The target is a RanBP2-type domain-containing protein from Fusarium.

Target sequence: MPMVNRIREDTEVWKCMRTNPDGTTCRGATEPAQMLCEKCGLKRDVGAVANNEDGKKIGELKKVEATGIEHWEFNDN

Starting antibody Fv (chains numbered sequentially; H: marks heavy-chain residues, L: light-chain residues, and target residues are unprefixed): VH: EVQLVQSGAEVKKPGESLKISCKGSGYTFTIGRMGWVRQMPGKGLEWMGIIAPWNSRTRYSPSFQGQVTISADKSITTAYLQWSSLKASDTAMYYCARYQILDLSPVIKLWGQGTLVTVSS VL: DIVMTQTPLSSPVTLGQPASISCRSSQSLLFIEGISLLSWLQQRPGQPPRLLIYEASNRASGVPDRFSGSGAGTDFTLKISRVEAEDVGVYYCMQDMKYPRTFGGGTKVEIK

Predicted complex (target, then binder):
């Protein structure tokens, strides 16, 4: 499975999929270049979803190295 | 404070080139998109296009594709709109507009003060 | 392109009375989570536009509660419950769903 180490350029927003303290999912939408979730304030982490301009999921953050390097899995164009 | 400050009014002749600017300050320029909007005298708003400063990716309205160039220089937090050859019909007010995600999708949150461009013989 | 149609073109209103502006889109603006991607803008005379409403019904920060947005899909309404002198200007709807973004033709609100 081809993983890439940056968010794909056709991403409109990324969705935070962290679990909130109350057990719900954050789902905050944030600009691709902004690393902190606009809703919860936490750094982009594994499980984040990349959406295109139609709101369709096009990829998911699968791994973040200790150095901060991200590994994304994207659907075919 | 977050500001968009545009370059001053321009008076030009047909056939001349022009590059107007929009300087963003008080926020991280590279994380937001910048749009350009035209308003001809006495008329409504027309969306011209948008740039993402972090990767220089642009989208143009079909009406403006090939007619103008949108660019950005993130080192000086400035977006640009330029013409290679102005026409009298380019006479208008031009606004830059900063996009921000307020909930689920980017919307225009902040507008520049406008740059009046007058093109006449 | 998504075509945005506003009515009326002009809305003369007595101070303190309500105003209502309609906006229709040629395609659905329905997005995820039941949200419609429609903004309302105000342009006072001699000023740049200002965001009033986003996602059809959410007031932007600093916008008085006499402004309200409603509607979903293709039909949207902006209401001003009691028009004040400072509300004079042109109001635009704008779809935020697809590129290119597109505006309605504008509605002039004025005091009669």

All structures and binding outcomes here are computed, not measured.

## Trial 1: L:Met97Arg

L:Met97, in CDR-L3, only grazes Glu53. Does L:Met97Arg make the complex less stable?

Prediction: No, it becomes more stable. The arginine forms a salt bridge with Asp54, and positive charge probably suits this acidic loop, although H:Pro106 and L:Tyr99 lose contacts with Glu12. This variant becomes the template, the running best on which each trial builds.

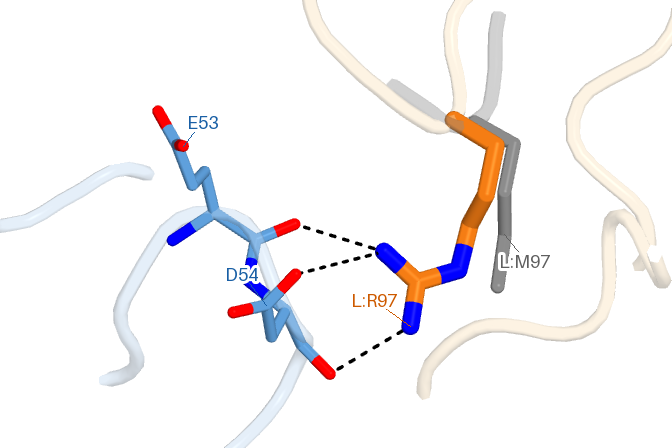
L:Met97Arg, with the old side chain gray, the new one orange, and target residues Glu53 and Asp54 blue. Throughout, dashed lines are the polar contacts of just the one model drawn; the description keeps to bonds found in a majority of the models.

## Trial 2: H:Asp103Gly

H:Asp103, in CDR-H3, lightly brushes Ala29. What happens to binding with H:Asp103Gly?

Prediction: It improves greatly. Glycine makes just as little contact, but H:Pro106 again rests against Glu12 and L:Tyr99 recovers its hydrogen bond there. Removing negative charge near an acidic surface may help, as may a more flexible loop. The mutation joins the template.

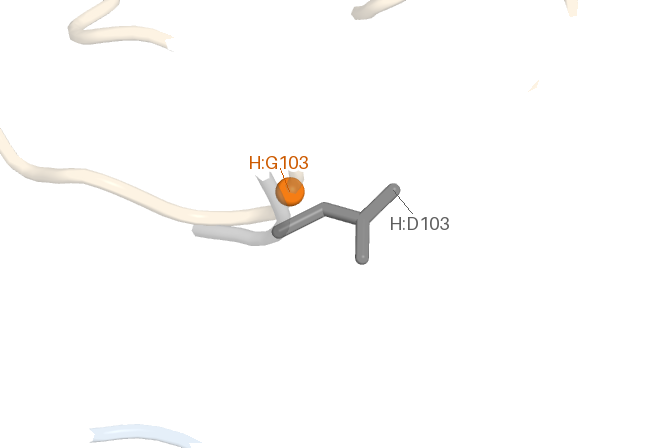
H:Asp103Gly, with no target residue near enough to draw.

## Trial 3: H:Pro106Arg

H:Pro106, in CDR-H3, lies against Glu12. Could H:Pro106Arg cost the binder some grip?

Prediction: Yes, the grip loosens. Arginine forms salt bridges with Glu12 and Glu31 and hydrogen-bonds to the Glu12 backbone. However, H:Arg33 and L:Tyr99 lose their hydrogen bonds to Glu12, suggesting that the newcomer competes with its neighbours.

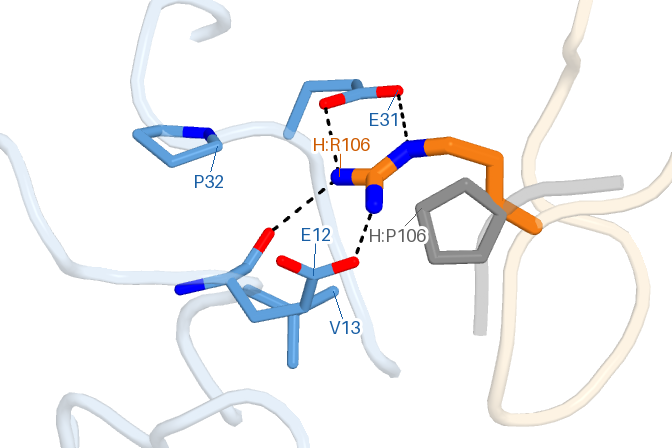
H:Pro106Arg with Glu12, Val13, Glu31 and Pro32.

## Trial 4: H:Arg59His

H:Arg59, in CDR-H2, forms a salt bridge with Glu53. Assume H:Arg59His is introduced. Is binding expected to drop?

Prediction: Yes, sharply. Histidine, shorter and mostly uncharged, scarcely reaches Glu53, and some packing against Glu12 and Val13 disappears too. The salt bridge probably anchors this side of the interface.

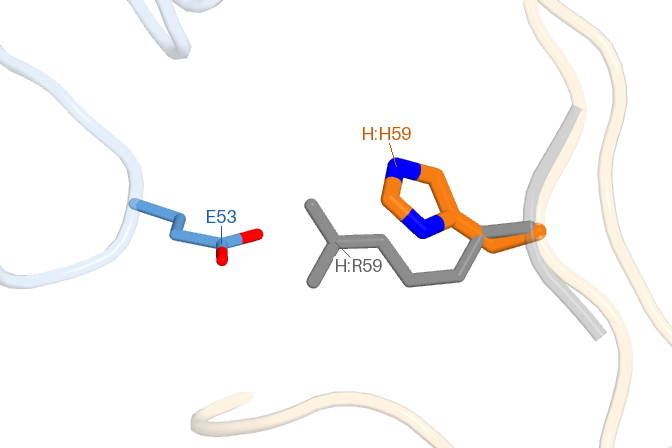
H:Arg59His beside Glu53.

## Trial 5: H:Pro106Tyr

The template still has H:Pro106 against Glu12. For binding, is H:Pro106Tyr an improvement or a regression?

Prediction: A regression. Tyrosine hydrogen-bonds to Glu31 and the Glu12 backbone, while H:Arg33 loses its own bond to that backbone. Like arginine, this large side chain seems to displace existing contacts.

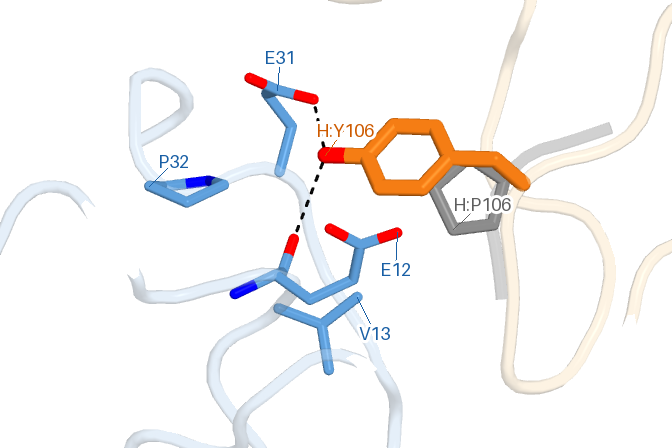
H:Pro106Tyr with Glu12, Val13, Glu31 and Pro32.

## Trial 6: H:Ile101Val + H:Ser105Val

In CDR-H3, H:Ile101 sits against Val13, Ala29, Thr30 and Glu31, while H:Ser105 has no lasting target contact. Does H:Ile101Val + H:Ser105Val destabilize the association?

Prediction: No, it becomes more stable. H:Val101 gives up only Val13, which H:Val105 now brushes. H:Pro106 gains packing against Val13 and Glu31, and H:Arg33 against Glu31. The loop may seat more snugly, though neither mutation can be credited alone. Both enter the template.

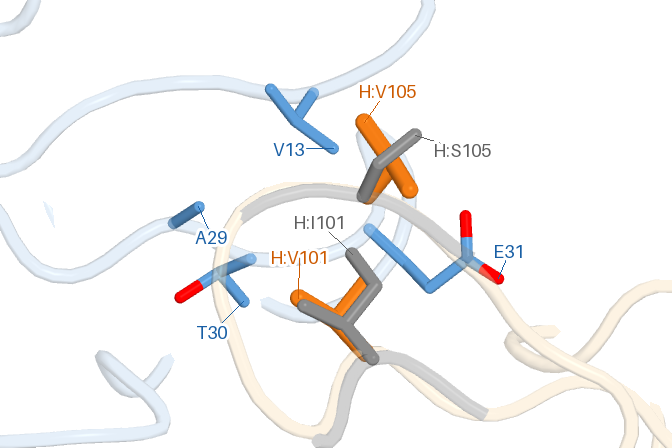
H:Ile101Val + H:Ser105Val with Val13, Ala29, Thr30 and Glu31.

## Trial 7: H:Ile31Leu

H:Ile31, in CDR-H1, contacts Ala33 and Gln34. What happens to binding if we go with H:Ile31Leu?

Prediction: It is roughly unchanged. Leucine covers the same residues, so the exact branching appears unimportant. The template keeps isoleucine, since only improvements carry forward.

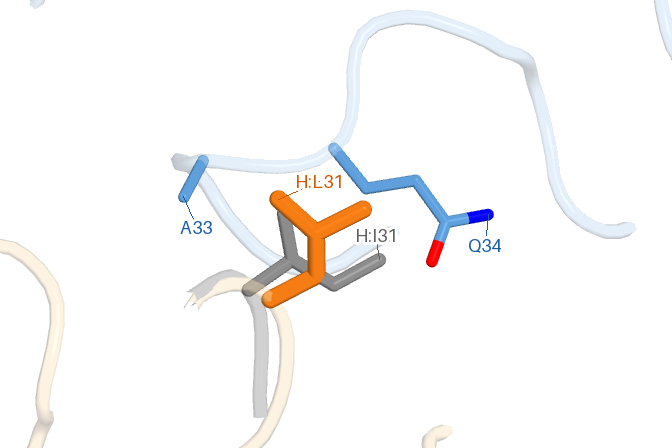
H:Ile31Leu beside Ala33 and Gln34.

## Trial 8: L:Phe31Ile + L:Lys98Ser

L:Phe31, in CDR-L1, rests on Asp54 and Gly55, and L:Lys98, in CDR-L3, forms a salt bridge with Asp54. Could L:Phe31Ile + L:Lys98Ser loosen the binder's hold?

Prediction: Yes, the hold loosens. Neither replacement keeps steady contact, and L:Ile32 leaves Gly55. The shorter side chains probably cannot reach this loop, but their effects are not separated here.

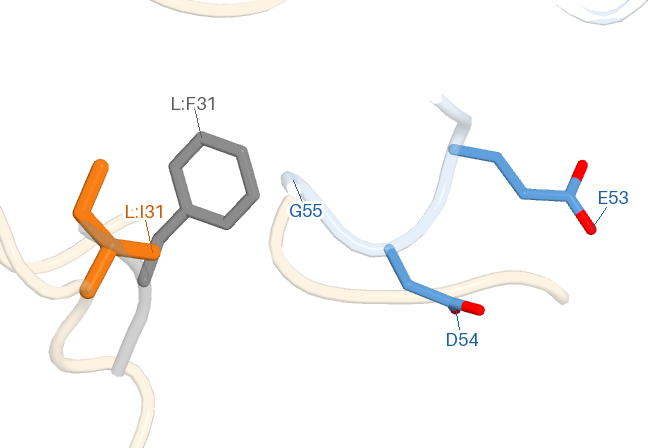
L:Phe31Ile with Glu53, Asp54 and Gly55.

## Trial 9: H:Gln100Lys

H:Gln100, in CDR-H3, just reaches Glu38. Suppose we introduce H:Gln100Lys. Is binding predicted to fall?

Prediction: No, it stays about level. Lysine gains a salt bridge with Glu38, but the cost of shedding water from both charges may cancel the benefit.

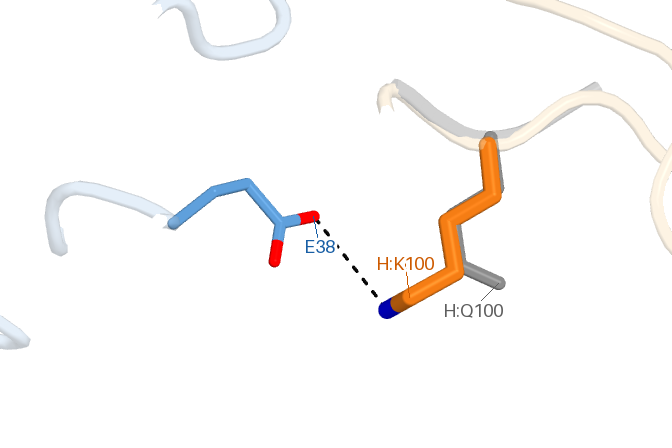
H:Gln100Lys beside Glu38.

## Trial 10: H:Val101Asn + H:Pro106Tyr

H:Val101 contacts Ala29, Thr30 and Glu31, while H:Pro106 contacts Glu12, Val13 and Glu31. Is H:Val101Asn + H:Pro106Tyr a step forward or back for binding?

Prediction: A large step back. The variant cannot be placed reliably on the target, so its contacts are unknown. Tyrosine alone is unfavorable on an earlier template, and polar asparagine may further disturb the packing.

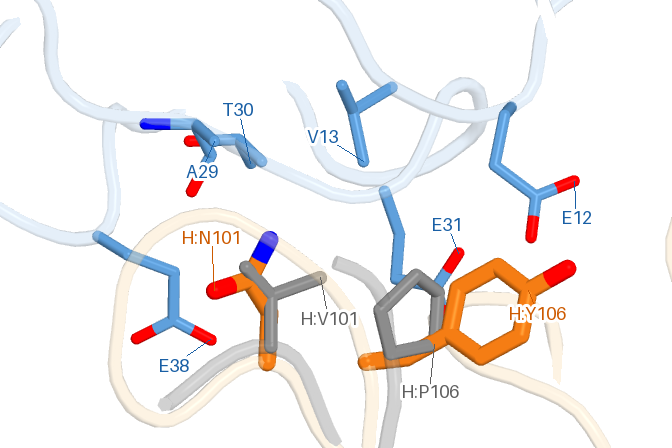
H:Val101Asn + H:Pro106Tyr laid onto the template's pose, with Glu12, Val13, Ala29, Thr30 and Glu31.

## Trial 11: H:Pro106Gly + L:Ile32Leu

H:Pro106 nestles against Glu12, Val13 and Glu31, and L:Ile32, in CDR-L1, meets Gly55. Does H:Pro106Gly + L:Ile32Leu make the association less stable?

Prediction: Yes, stability falls. Leucine still meets Gly55, but glycine loses the proline's contacts, and H:Arg33 loses its salt bridge with Glu12 as hydrogen bonds form elsewhere. Losing proline's shape and rigidity is a plausible cause, though untested alone.

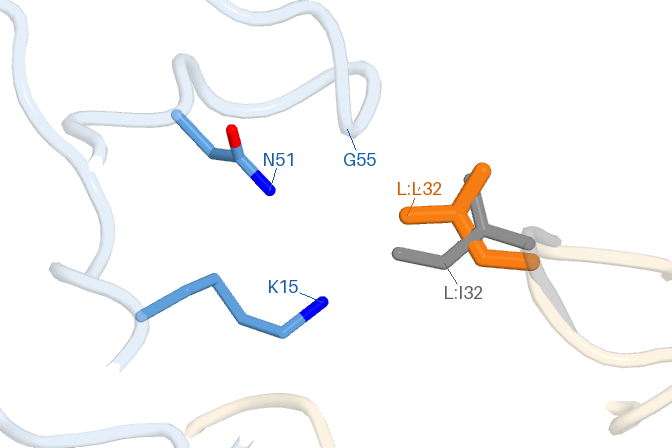
L:Ile32Leu with Lys15, Asn51 and Gly55.

## Trial 12: H:Ile31Leu + L:Phe31Tyr

H:Ile31 touches Ala33 and Gln34, and L:Phe31 covers Asp54 and Gly55. How does binding respond to H:Ile31Leu + L:Phe31Tyr?

Prediction: It hardly changes. Leucine preserves its contacts, and tyrosine keeps Gly55 but not Asp54. Either aromatic ring seems adequate against the glycine's exposed backbone.

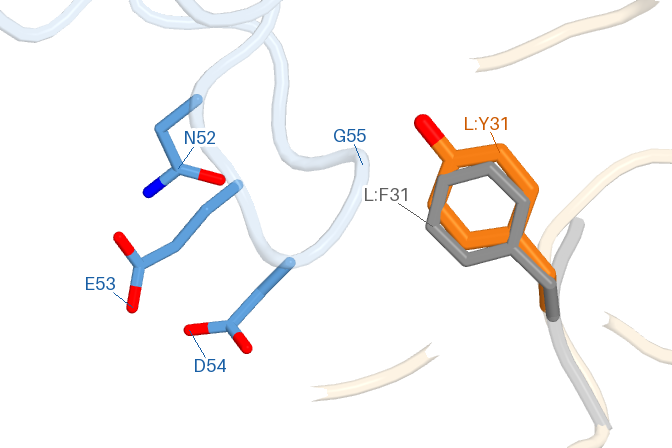
L:Phe31Tyr with Asn52, Glu53, Asp54 and Gly55.

## Trial 13: H:Val101Glu

H:Val101 presses against Ala29, Thr30 and Glu31. Could H:Val101Glu cost the binder some grip?

Prediction: Yes, a great deal. No dependable pose emerges, so contacts cannot explain the loss. Burying a negative charge beside Glu31 is probably costly.

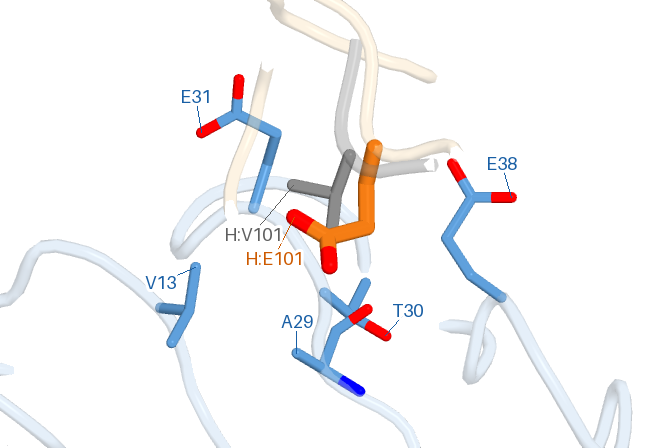
H:Val101Glu laid onto the template's pose, with Val13, Ala29, Thr30, Glu31 and Glu38.

## Trial 14: L:Ile32Gln

L:Ile32 leans on Gly55. Assume L:Ile32Gln is introduced. Should we expect binding to drop?

Prediction: No, it stays about level. Glutamine hydrogen-bonds to the Gly55 backbone, and H:Arg33 to that of Thr11. These gains may offset losses at Asp54, namely the L:Arg97 salt bridge and L:Phe31 packing.

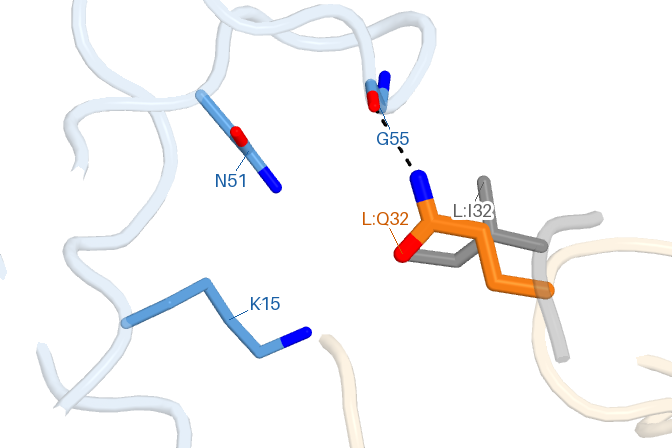
L:Ile32Gln with Lys15, Asn51 and Gly55.

## Trial 15: H:Arg33Lys + H:Trp54Met

H:Arg33, in CDR-H1, forms salt bridges with Glu12 and Glu31 and hydrogen-bonds to the Glu12 backbone. H:Trp54, in CDR-H2, covers Pro32 and Ala33. Does H:Arg33Lys + H:Trp54Met bind better or worse than the template?

Prediction: Worse. Lysine retains only the Glu12 salt bridge, and methionine merely skims Ala33. Arginine's forked tip and tryptophan's broad ring may both matter, but the pair cannot show which matters more.

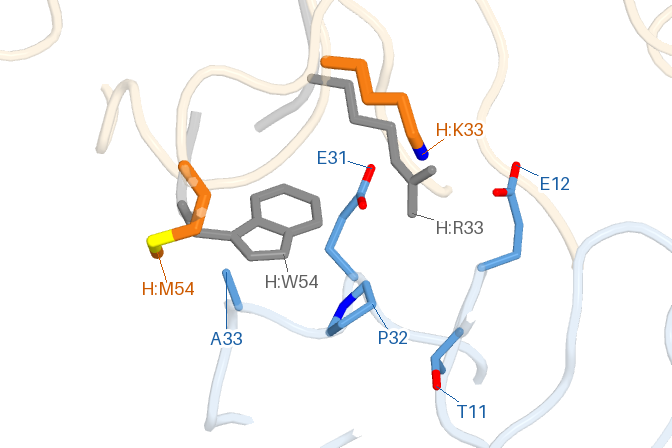
H:Arg33Lys + H:Trp54Met with Glu12, Glu31, Pro32 and Ala33.

## Trial 16: L:Lys98Tyr

L:Lys98 pairs its charge with Asp54. Does L:Lys98Tyr destabilize the complex?

Prediction: No, stability is about the same. Tyrosine makes no lasting contact, so this salt bridge seems dispensable, perhaps because L:Arg97 also engages Asp54. That points toward L:Phe31Ile as the likelier source of the loss in trial 8.

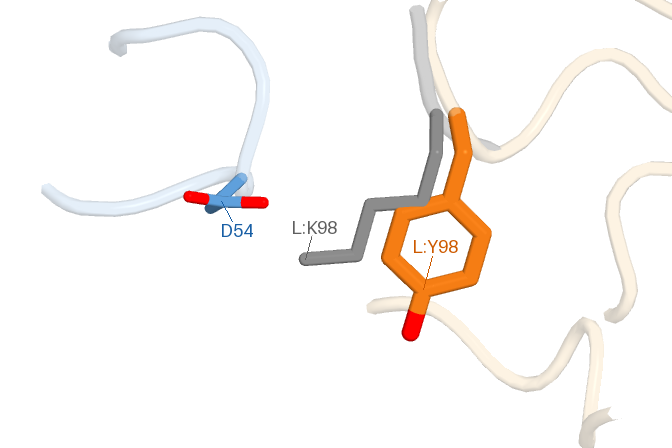
L:Lys98Tyr beside Asp54.

## Trial 17: H:Ile31Met + L:Ile32Asn

H:Ile31 lies against Ala33 and Gln34, and L:Ile32 against Gly55. What happens to binding with H:Ile31Met + L:Ile32Asn?

Prediction: It is roughly unchanged. Methionine keeps only Gln34, while asparagine hydrogen-bonds to the Gly55 backbone. Both positions appear tolerant.

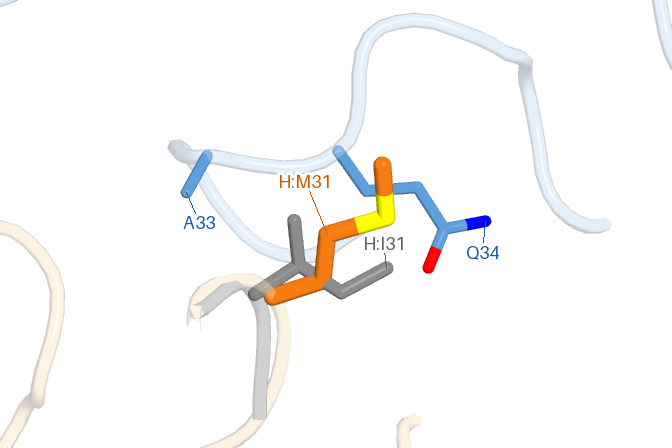
H:Ile31Met beside Ala33 and Gln34.

## What the predictions favor

The best design is the template from trial 6, carrying L:Met97Arg + H:Asp103Gly + H:Ile101Val + H:Ser105Val. It has a confidently modelled interface and is predicted to bind far better than the start.

Final sequence: VH: EVQLVQSGAEVKKPGESLKISCKGSGYTFTIGRMGWVRQMPGKGLEWMGIIAPWNSRTRYSPSFQGQVTISADKSITTAYLQWSSLKASDTAMYYCARYQVLGLVPVIKLWGQGTLVTVSS VL: DIVMTQTPLSSPVTLGQPASISCRSSQSLLFIEGISLLSWLQQRPGQPPRLLIYEASNRASGVPDRFSGSGAGTDFTLKISRVEAEDVGVYYCMQDRKYPRTFGGGTKVEIK

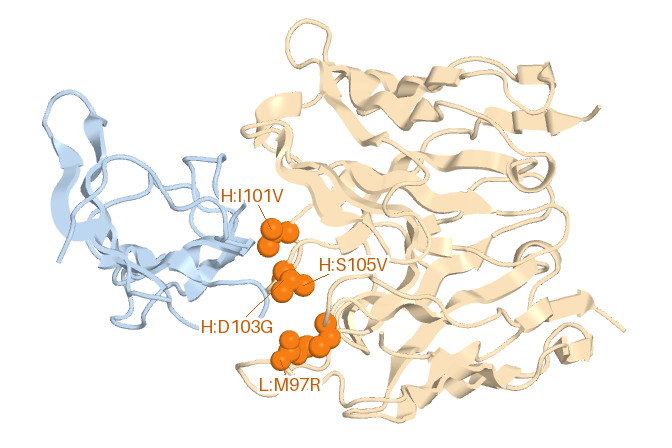
The final complex, with the target pale blue, the binder pale orange and the mutated side chains as orange spheres.

Against this acidic surface, the predictions favor well-placed arginines: H:Arg33 at Glu12 and Glu31, H:Arg59 at Glu53, and L:Arg97 at Asp54. L:Tyr99 and L:Arg101 also engage Glu12, and H:Arg57 meets Glu9 and Asp10, though these positions are untested.

They also favor compact, nonpolar CDR-H3 residues, with H:Val101 and H:Pro106 packing against the target, accompanied by H:Gly103 and H:Val105. Aromatic rings appear to suit H:54, over Pro32 and Ala33, and L:31, over Gly55, although that evidence comes from paired mutations. H:31, H:100, L:32 and L:98 allow some variety.

The predictions argue against negative charge at H:101 or H:103, shortening H:Arg59, and bulky replacements for H:Pro106. Asparagine at H:101, glycine at H:106 and lysine at H:33 are also suspect. An added salt bridge does not ensure better predicted binding, especially when it displaces a neighbour's contacts.